# Reading a nanobody interface with a BolA family protein

The starting design is a 117-residue nanobody (VHH) modelled against a BolA family transcriptional regulator from Burkholderiales. Every structure and every effect on binding described here is computed, not measured.

Target sequence: MNTLAITAPNMEQRLREKLTPTALQVLDESHAHDGHAGANGTGFGTHFRVRIASPMFTGLPRVRQHRLVYDALQEFIDRGAHAIAIEIL

Starting nanobody: EVQLVESGGGLVQPGGSLRLSCVGSGRTSGIVSTGWYRQAPGQEPEFLARILWSGSTRYADSVKGRFTISRDLAKSTVYLQMDYLKPEDTAVYYCNAFDWELARSAWGQGTQVTVSS

Residues are numbered sequentially along each chain, without an antibody numbering scheme.

The nanobody sits across a helical face of the target and a neighboring strand. In CDR3, Phe98 and Trp100 rest against target Tyr70, while the backbones of Ala103 and Ser105 hydrogen-bond to those of target Ile84 and His82. In CDR2, Trp53 lies against target Arg67, Leu52 meets Gln74, and Arg50 and Arg58 form salt bridges with Asp78. Framework residues Tyr37, Pro45, Phe47 and Trp107 cover a patch around target Phe44, Asp78 and His82.

Each variant is built on the baseline, meaning the best design so far, and compared with it.

## 1. Ala103Ile

Problem: Classify Ala103Ile as predicted to enhance, reduce or leave unchanged the affinity for the target.

Solution: It is predicted to reduce affinity. Ala103 in CDR3 hydrogen-bonds through its backbone to target Ile84 and touches Ala85. With isoleucine, no reliable pose emerges. A branched side chain may crowd this close approach to the target's strand. The starting design remains the baseline.

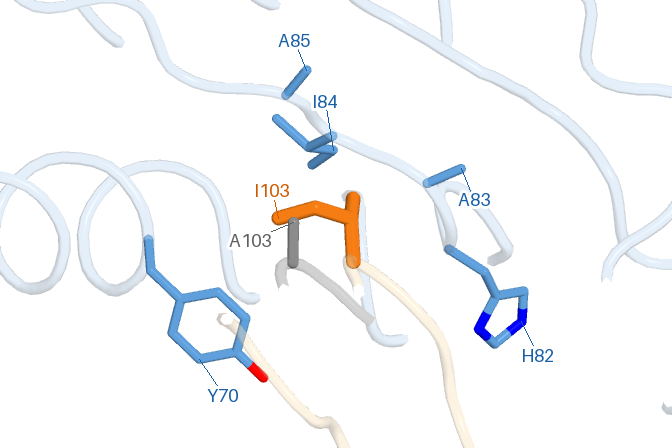
Ala103Ile near target Ile84 and Ala85, with the old side chain gray, the new one orange and target residues blue. Dashes in these pictures mark polar contacts in a single prediction; a bond that most other predictions lack is treated as absent in the text.

## 2. Leu52Met, Trp53Met, Phe98Ser

Problem: Are Leu52Met, Trp53Met and Phe98Ser together expected to disrupt association with the target?

Solution: Yes, predicted association weakens, and the variant is set aside. Leu52 and Trp53 cover target Gln74 and Arg67, while Phe98 contacts Tyr70, His82 and Ile84. The variant has no dependable placement. Losing broad aromatic surfaces is a plausible cause, but the mutations cannot be judged separately.

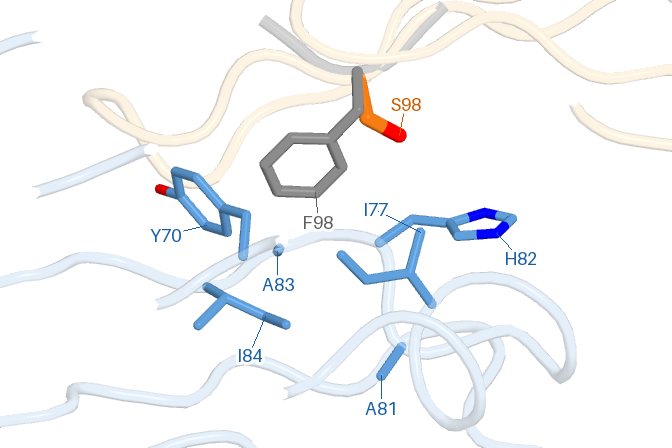
Phe98Ser, laid onto the earlier pose, near target Tyr70, His82 and Ile84.

## 3. Trp53Glu

Problem: How is predicted binding affected by Trp53Glu?

Solution: Negatively, so tryptophan stays. Its ring in CDR2 lies against target Arg67. Glutamate could in principle pair with that arginine, yet the model finds no convincing complex. This suggests that a broad ring suits the site better than an opposite charge.

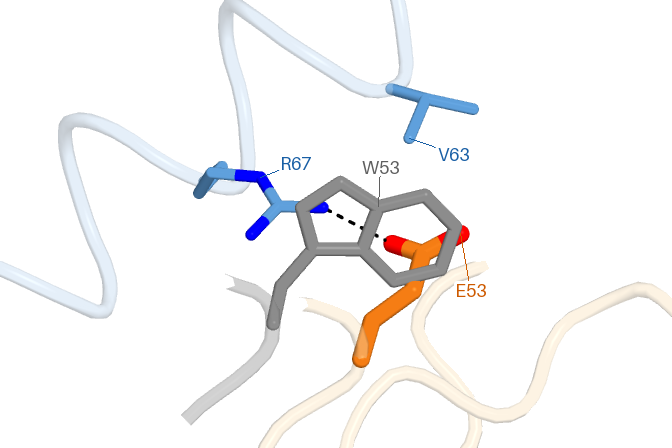
Trp53Glu near target Val63 and Arg67.

## 4. Leu102Glu, Ala103Gly, Ser105Ala

Problem: After Leu102Glu, Ala103Gly and Ser105Ala in CDR3, is the nanobody predicted to attach better?

Solution: Yes, it attaches better in the prediction, and all three mutations enter the baseline. Position 102 has no lasting target contact before or after. Gly103 keeps the backbone bond to target Ile84 but gives up touching Ala85, and Ala105 keeps both the backbone bond and the packing with His82. Binder Trp107 loses contact with target Phe44.

The contacts do not explain the gain. Smaller side chains may let the loop settle along the strand, but no single mutation can take the credit.

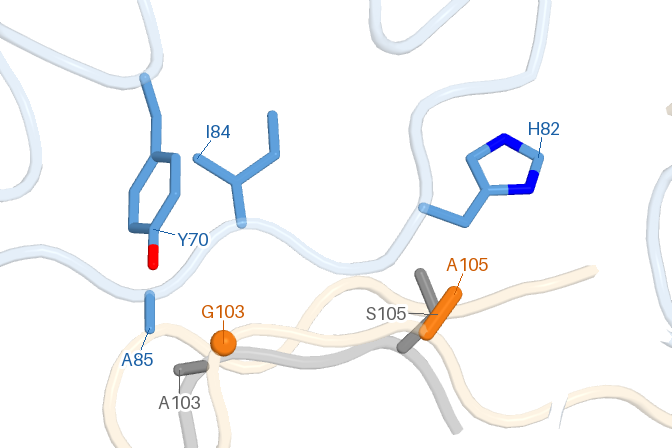
Ala103Gly and Ser105Ala beside target His82, Ile84 and Ala85.

## 5. Val32Ile

Problem: Is Val32Ile a neutral change as far as predicted binding goes?

Solution: No, it is predicted to be beneficial and is carried forward. Val32 in CDR1 makes no persistent contact, whereas Ile32 reaches target Arg67 and Tyr70. The extra carbon probably fills space beside the tyrosine ring and the nonpolar stem of the arginine.

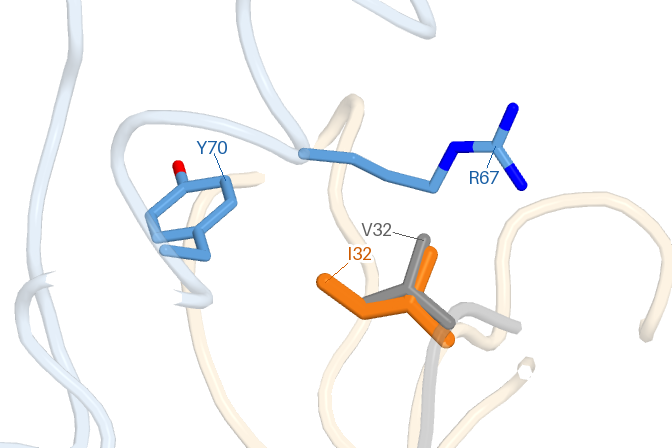
Val32Ile beside target Arg67 and Tyr70.

## 6. Trp53Tyr

Problem: You need predicted binding at least as good as the baseline's. Does Trp53Tyr clear that bar?

Solution: No, its predicted binding falls far short. Tryptophan rests against target Arg67, but tyrosine only grazes it. Together with the glutamate result, this suggests that the site needs the larger double ring, and that aromatic character alone is insufficient.

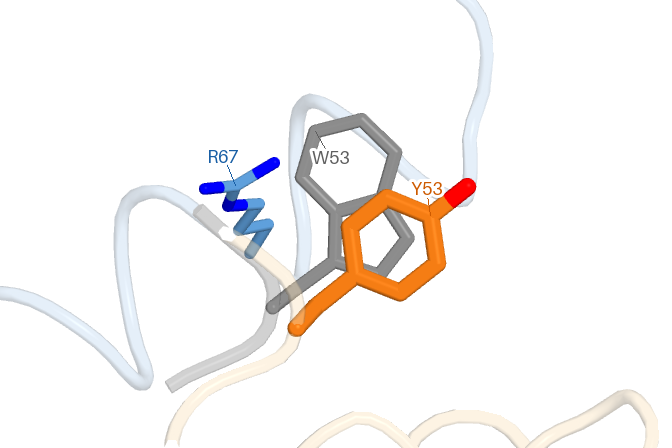
Trp53Tyr next to target Arg67.

## 7. Gly103Pro

Problem: Classify Gly103Pro as enhancing, reducing or neutral for predicted affinity.

Solution: It strongly reduces predicted affinity, so glycine stays. Pro103 retains a backbone bond to target Ile84 and adds contact with Ala85. However, binder Trp100 loses its packing on target Tyr70 while gaining a backbone hydrogen bond to His66. The rigid proline may reshape CDR3 at the expense of valuable aromatic packing.

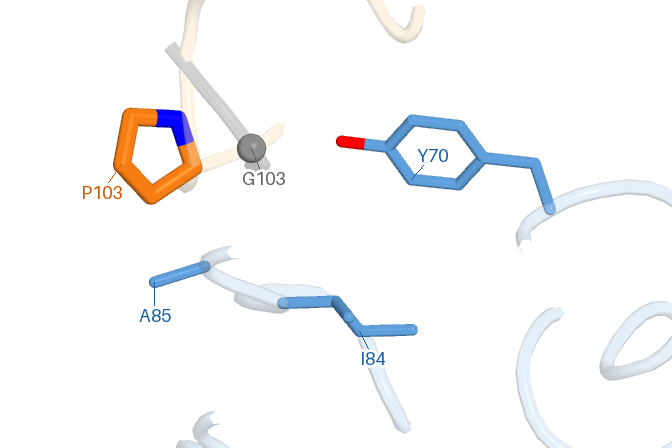
Gly103Pro near target Tyr70, Ile84 and Ala85.

## 8. Trp53Tyr, Arg58His, Ala105Ser

Problem: Do Trp53Tyr, Arg58His and Ala105Ser disrupt the modelled association?

Solution: Yes, modelled association is severely disrupted, and the baseline stands. Trp53 contacts target Arg67, Arg58 lies along Gln74 and pairs with Asp78, and Ala105 meets His82. The variant yields no trustworthy pose. Histidine is shorter than arginine and mostly uncharged, but Trp53Tyr is already very costly alone, so the other mutations' effects remain unknown.

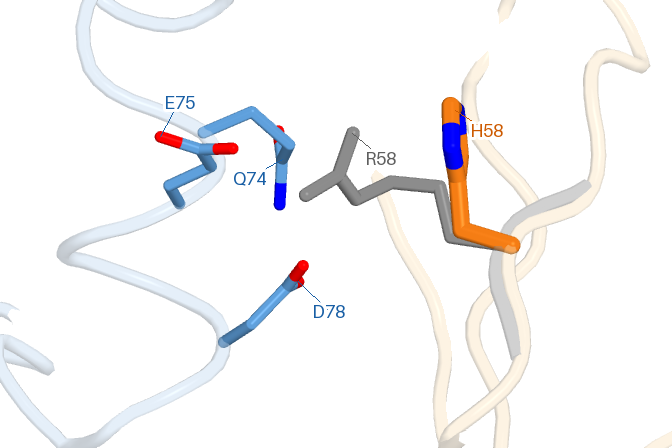
Arg58His, laid onto the earlier pose, near target Gln74 and Asp78.

## 9. Ser54Asp

Problem: What does Ser54Asp do to predicted binding?

Solution: It improves predicted binding and joins the baseline. Neither serine nor aspartate at this CDR2 position holds a contact with the target, so the reason is unclear. An indirect effect on loop shape is possible: in the new baseline, neighboring Trp53 also hydrogen-bonds to target Asp71.

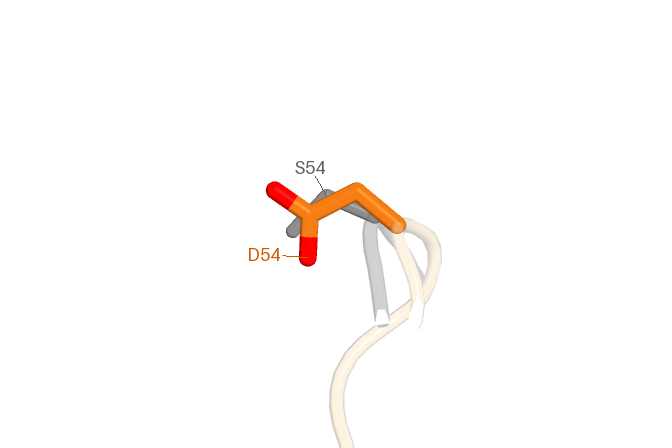
Ser54Asp, with no target residue close enough to be drawn.

## 10. Leu52Glu, Asn96Gln, Glu101Asn

Problem: With Leu52Glu, Asn96Gln and Glu101Asn, is the nanobody expected to attach better than before?

Solution: No, it is expected to attach far less well, and none is kept. Leu52 sits against target Gln74, while Asn96 and Glu101 in CDR3 only brush His82 and Arg62, respectively. The variant cannot be placed with confidence. Putting a charge at the packed position 52 may be costly, though it is not tested alone.

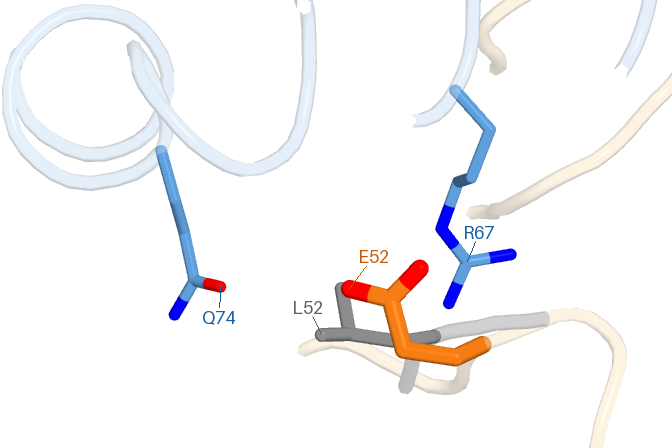
Leu52Glu near target Arg67 and Gln74.

## 11. Arg58Phe, Trp100Phe, Gly103Asp

Problem: Is the combination of Arg58Phe, Trp100Phe and Gly103Asp neutral for predicted binding?

Solution: No, it is predicted to be highly detrimental and is dropped. Arg58 pairs with target Asp78, Trp100 spans Arg62, Val63, His66 and Tyr70, and Gly103 bonds to the Ile84 backbone. No credible pose remains. The variant removes a positive charge, shrinks a ring and puts an acid beside the strand, and any of these could contribute.

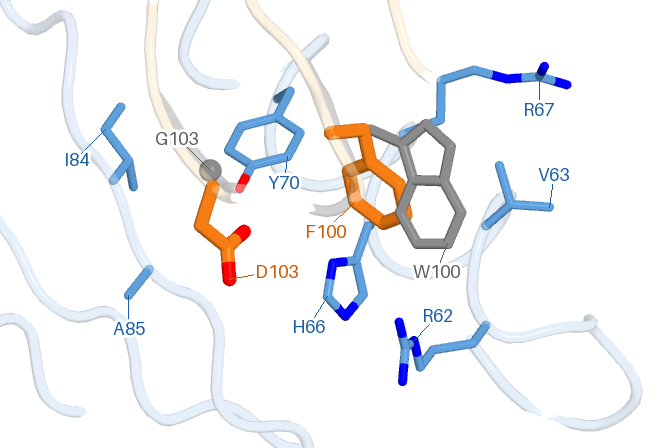
Trp100Phe and Gly103Asp, laid onto the earlier pose, near target Val63, His66, Tyr70 and Ile84.

## 12. Leu52Tyr, Trp53Ile, Gly103Leu

Problem: Does a variant with Leu52Tyr, Trp53Ile and Gly103Leu at least match the baseline's predicted binding?

Solution: No, it is predicted to fall well below it. In the baseline, Leu52 meets target Gln74, Trp53 engages Arg67 and Asp71, and Gly103 bonds to Ile84. The variant's placement is uncertain. Isoleucine has neither tryptophan's ring nor its side-chain hydrogen-bond donor, and leucine may crowd the strand. Both ideas fit earlier variants, but neither is isolated here.

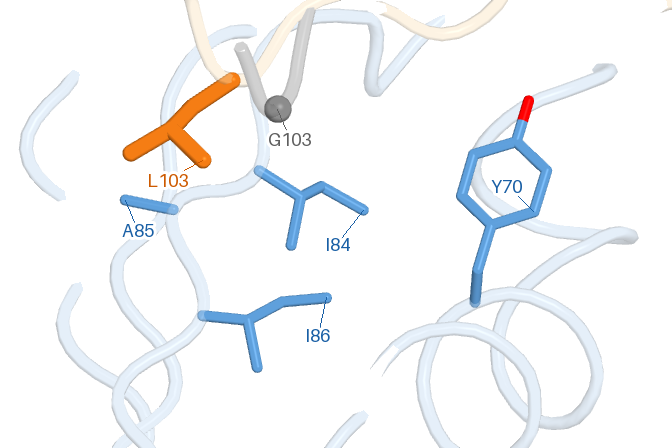
Gly103Leu near target Ile84, Ala85 and Ile86.

## 13. Arg58Thr

Problem: Would you class Arg58Thr as enhancing, reducing or neutral for computed affinity?

Solution: Reducing, by a large computed margin, so arginine stays. Arg58 in CDR2 lies against target Gln74 and Asp78 and forms a salt bridge with the latter. With short, uncharged threonine, the model settles on no reliable pose. Reach and positive charge probably both matter.

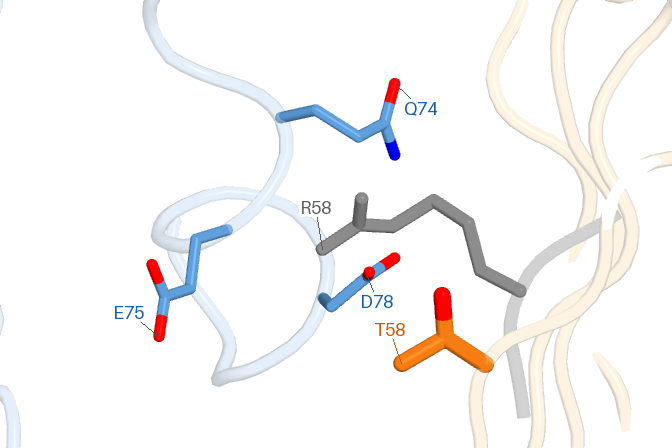
Arg58Thr near target Gln74, Glu75 and Asp78.

## 14. Asp54Ser, Gly103Ala, Ala105Ser

Problem: Are Asp54Ser, Gly103Ala and Ala105Ser predicted to disrupt association?

Solution: Yes, predicted association suffers greatly, and the baseline is kept. These mutations restore starting residues. Position 54 still makes no lasting contact, the backbone bonds to target Ile84 and His82 persist, and Ala103 touches Ala85 again. The contacts do not account for the loss, which supports the baseline's residues only as a group.

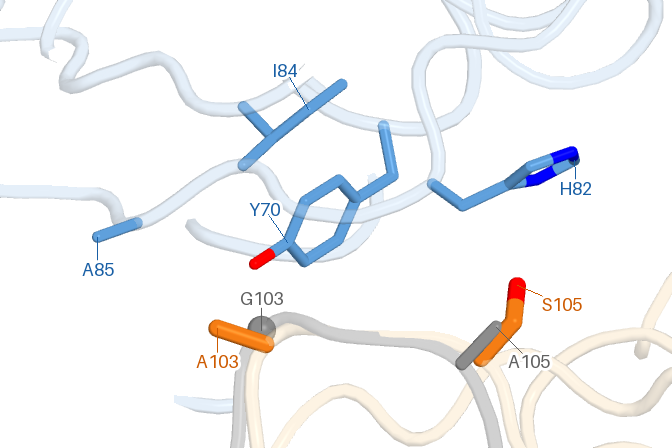
Gly103Ala and Ala105Ser beside target His82, Ile84 and Ala85.

## 15. Arg50Thr

Problem: How does predicted binding respond to Arg50Thr?

Solution: Very negatively, and the mutation is discarded. Arg50 in CDR2 forms a salt bridge with target Asp78. Threonine cannot supply that charge, and no dependable complex is found. Arg58 alone is apparently not enough to hold this aspartate.

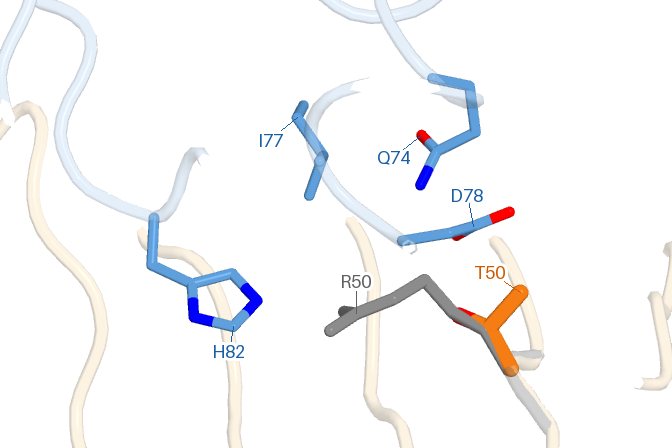
Arg50Thr, laid onto the earlier pose, near target Asp78 and His82.

## 16. Arg50Leu

Problem: Does Arg50Leu make the nanobody attach better in the prediction?

Solution: No, predicted attachment is much poorer, so Arg50 remains. Leucine offers more nonpolar surface than threonine, but it also cannot pair with target Asp78, and again the pose is unresolved. The shared outcome points to a need for a long, positively charged side chain.

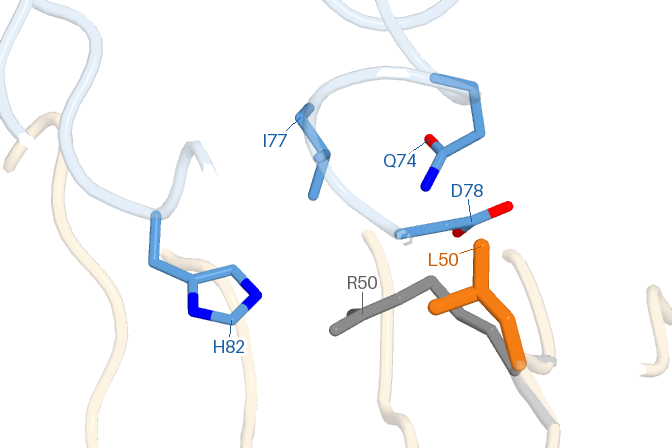
Arg50Leu, laid onto the earlier pose, near target Gln74 and Asp78.

## 17. Phe98Ala, Trp100Tyr, Ala105Val

Problem: Taken together, are Phe98Ala, Trp100Tyr and Ala105Val neutral for modelled binding?

Solution: No, they are very detrimental in the model and are not retained. Phe98 contacts target Tyr70, Ile77 and His82, Trp100 covers the helix from Arg62 to Tyr70, and Ala105 lies against His82. The variant has no well-defined pose. Reduced aromatic coverage or crowding by valine could be responsible, and this variant cannot distinguish them.

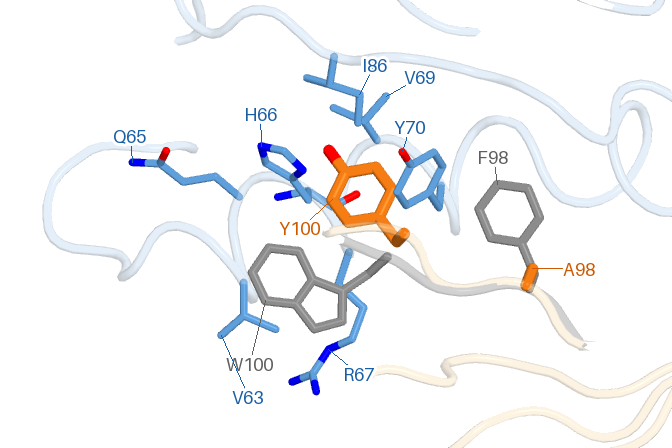
Trp100Tyr and Phe98Ala, laid onto the earlier pose, near target Val63, His66 and Tyr70.

## 18. Arg58Lys, Glu101Lys, Ala105Gly

Problem: If predicted binding must be at least as good as the baseline's, do Arg58Lys, Glu101Lys and Ala105Gly clear the bar?

Solution: No, the prediction falls far short, and the baseline holds. Arg58 pairs with target Asp78, Glu101 skims Arg62, and Ala105 meets His82. The variant gives no convincing pose. Lys58 keeps the charge but lacks arginine's flat, forked tip, Lys101 might repel target Arg62, and Gly105 removes a methyl group. Their separate effects are unknown.

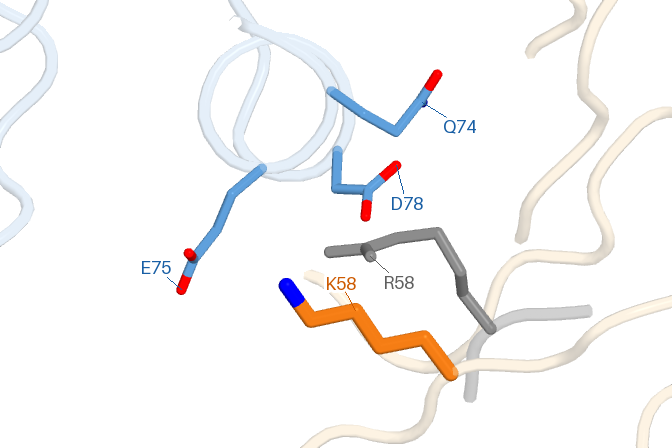
Arg58Lys near target Gln74, Glu75 and Asp78.

## The resulting design

The best design is variant 9, which carries Val32Ile, Ser54Asp, Leu102Glu, Ala103Gly and Ser105Ala. It is predicted to bind far better than the starting design, with moderate confidence in the modelled interface.

Final sequence: EVQLVESGGGLVQPGGSLRLSCVGSGRTSGIISTGWYRQAPGQEPEFLARILWDGSTRYADSVKGRFTISRDLAKSTVYLQMDYLKPEDTAVYYCNAFDWEEGRAAWGQGTQVTVSS

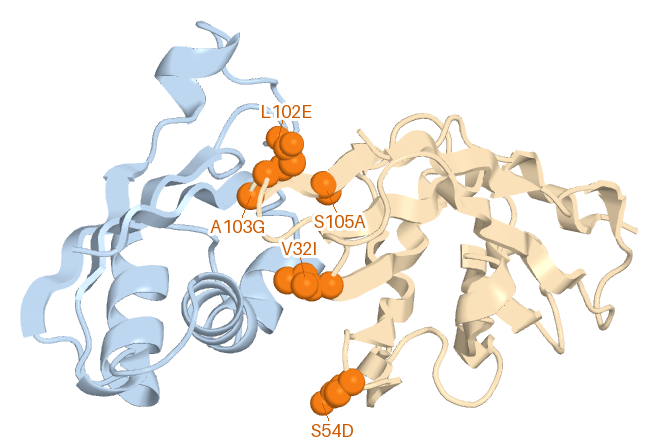
The whole final complex, with the target pale blue, the binder pale orange and side chains that differ from the start as orange spheres.

## What this target wants from a binder

Along the target's helical face, the predictions favor large rings and nonpolar packing. Binder Trp53 covers target Arg67 and hydrogen-bonds to Asp71, Ile32 reaches Arg67 and Tyr70, and Leu52 meets Gln74. Phe98 and Trp100 pack around target Tyr70, although they are only ever mutated alongside other positions.

At target Asp78, the predictions favor arginine at both binder positions 50 and 58. Framework Tyr37, Phe47 and Trp107 support the area around target Asp78 and His82, but alternatives there are untested.

Along target His82 to Ile84, they favor backbone hydrogen bonding with small side chains, namely binder Gly103 and Ala105. Asp54 also helps in the predictions without direct contact, while Glu102 is supported only as part of a group.

The changes to avoid, by these predictions, are smaller residues at binder position 53, uncharged replacements for Arg50 or Arg58, and bulky or rigid residues at 103.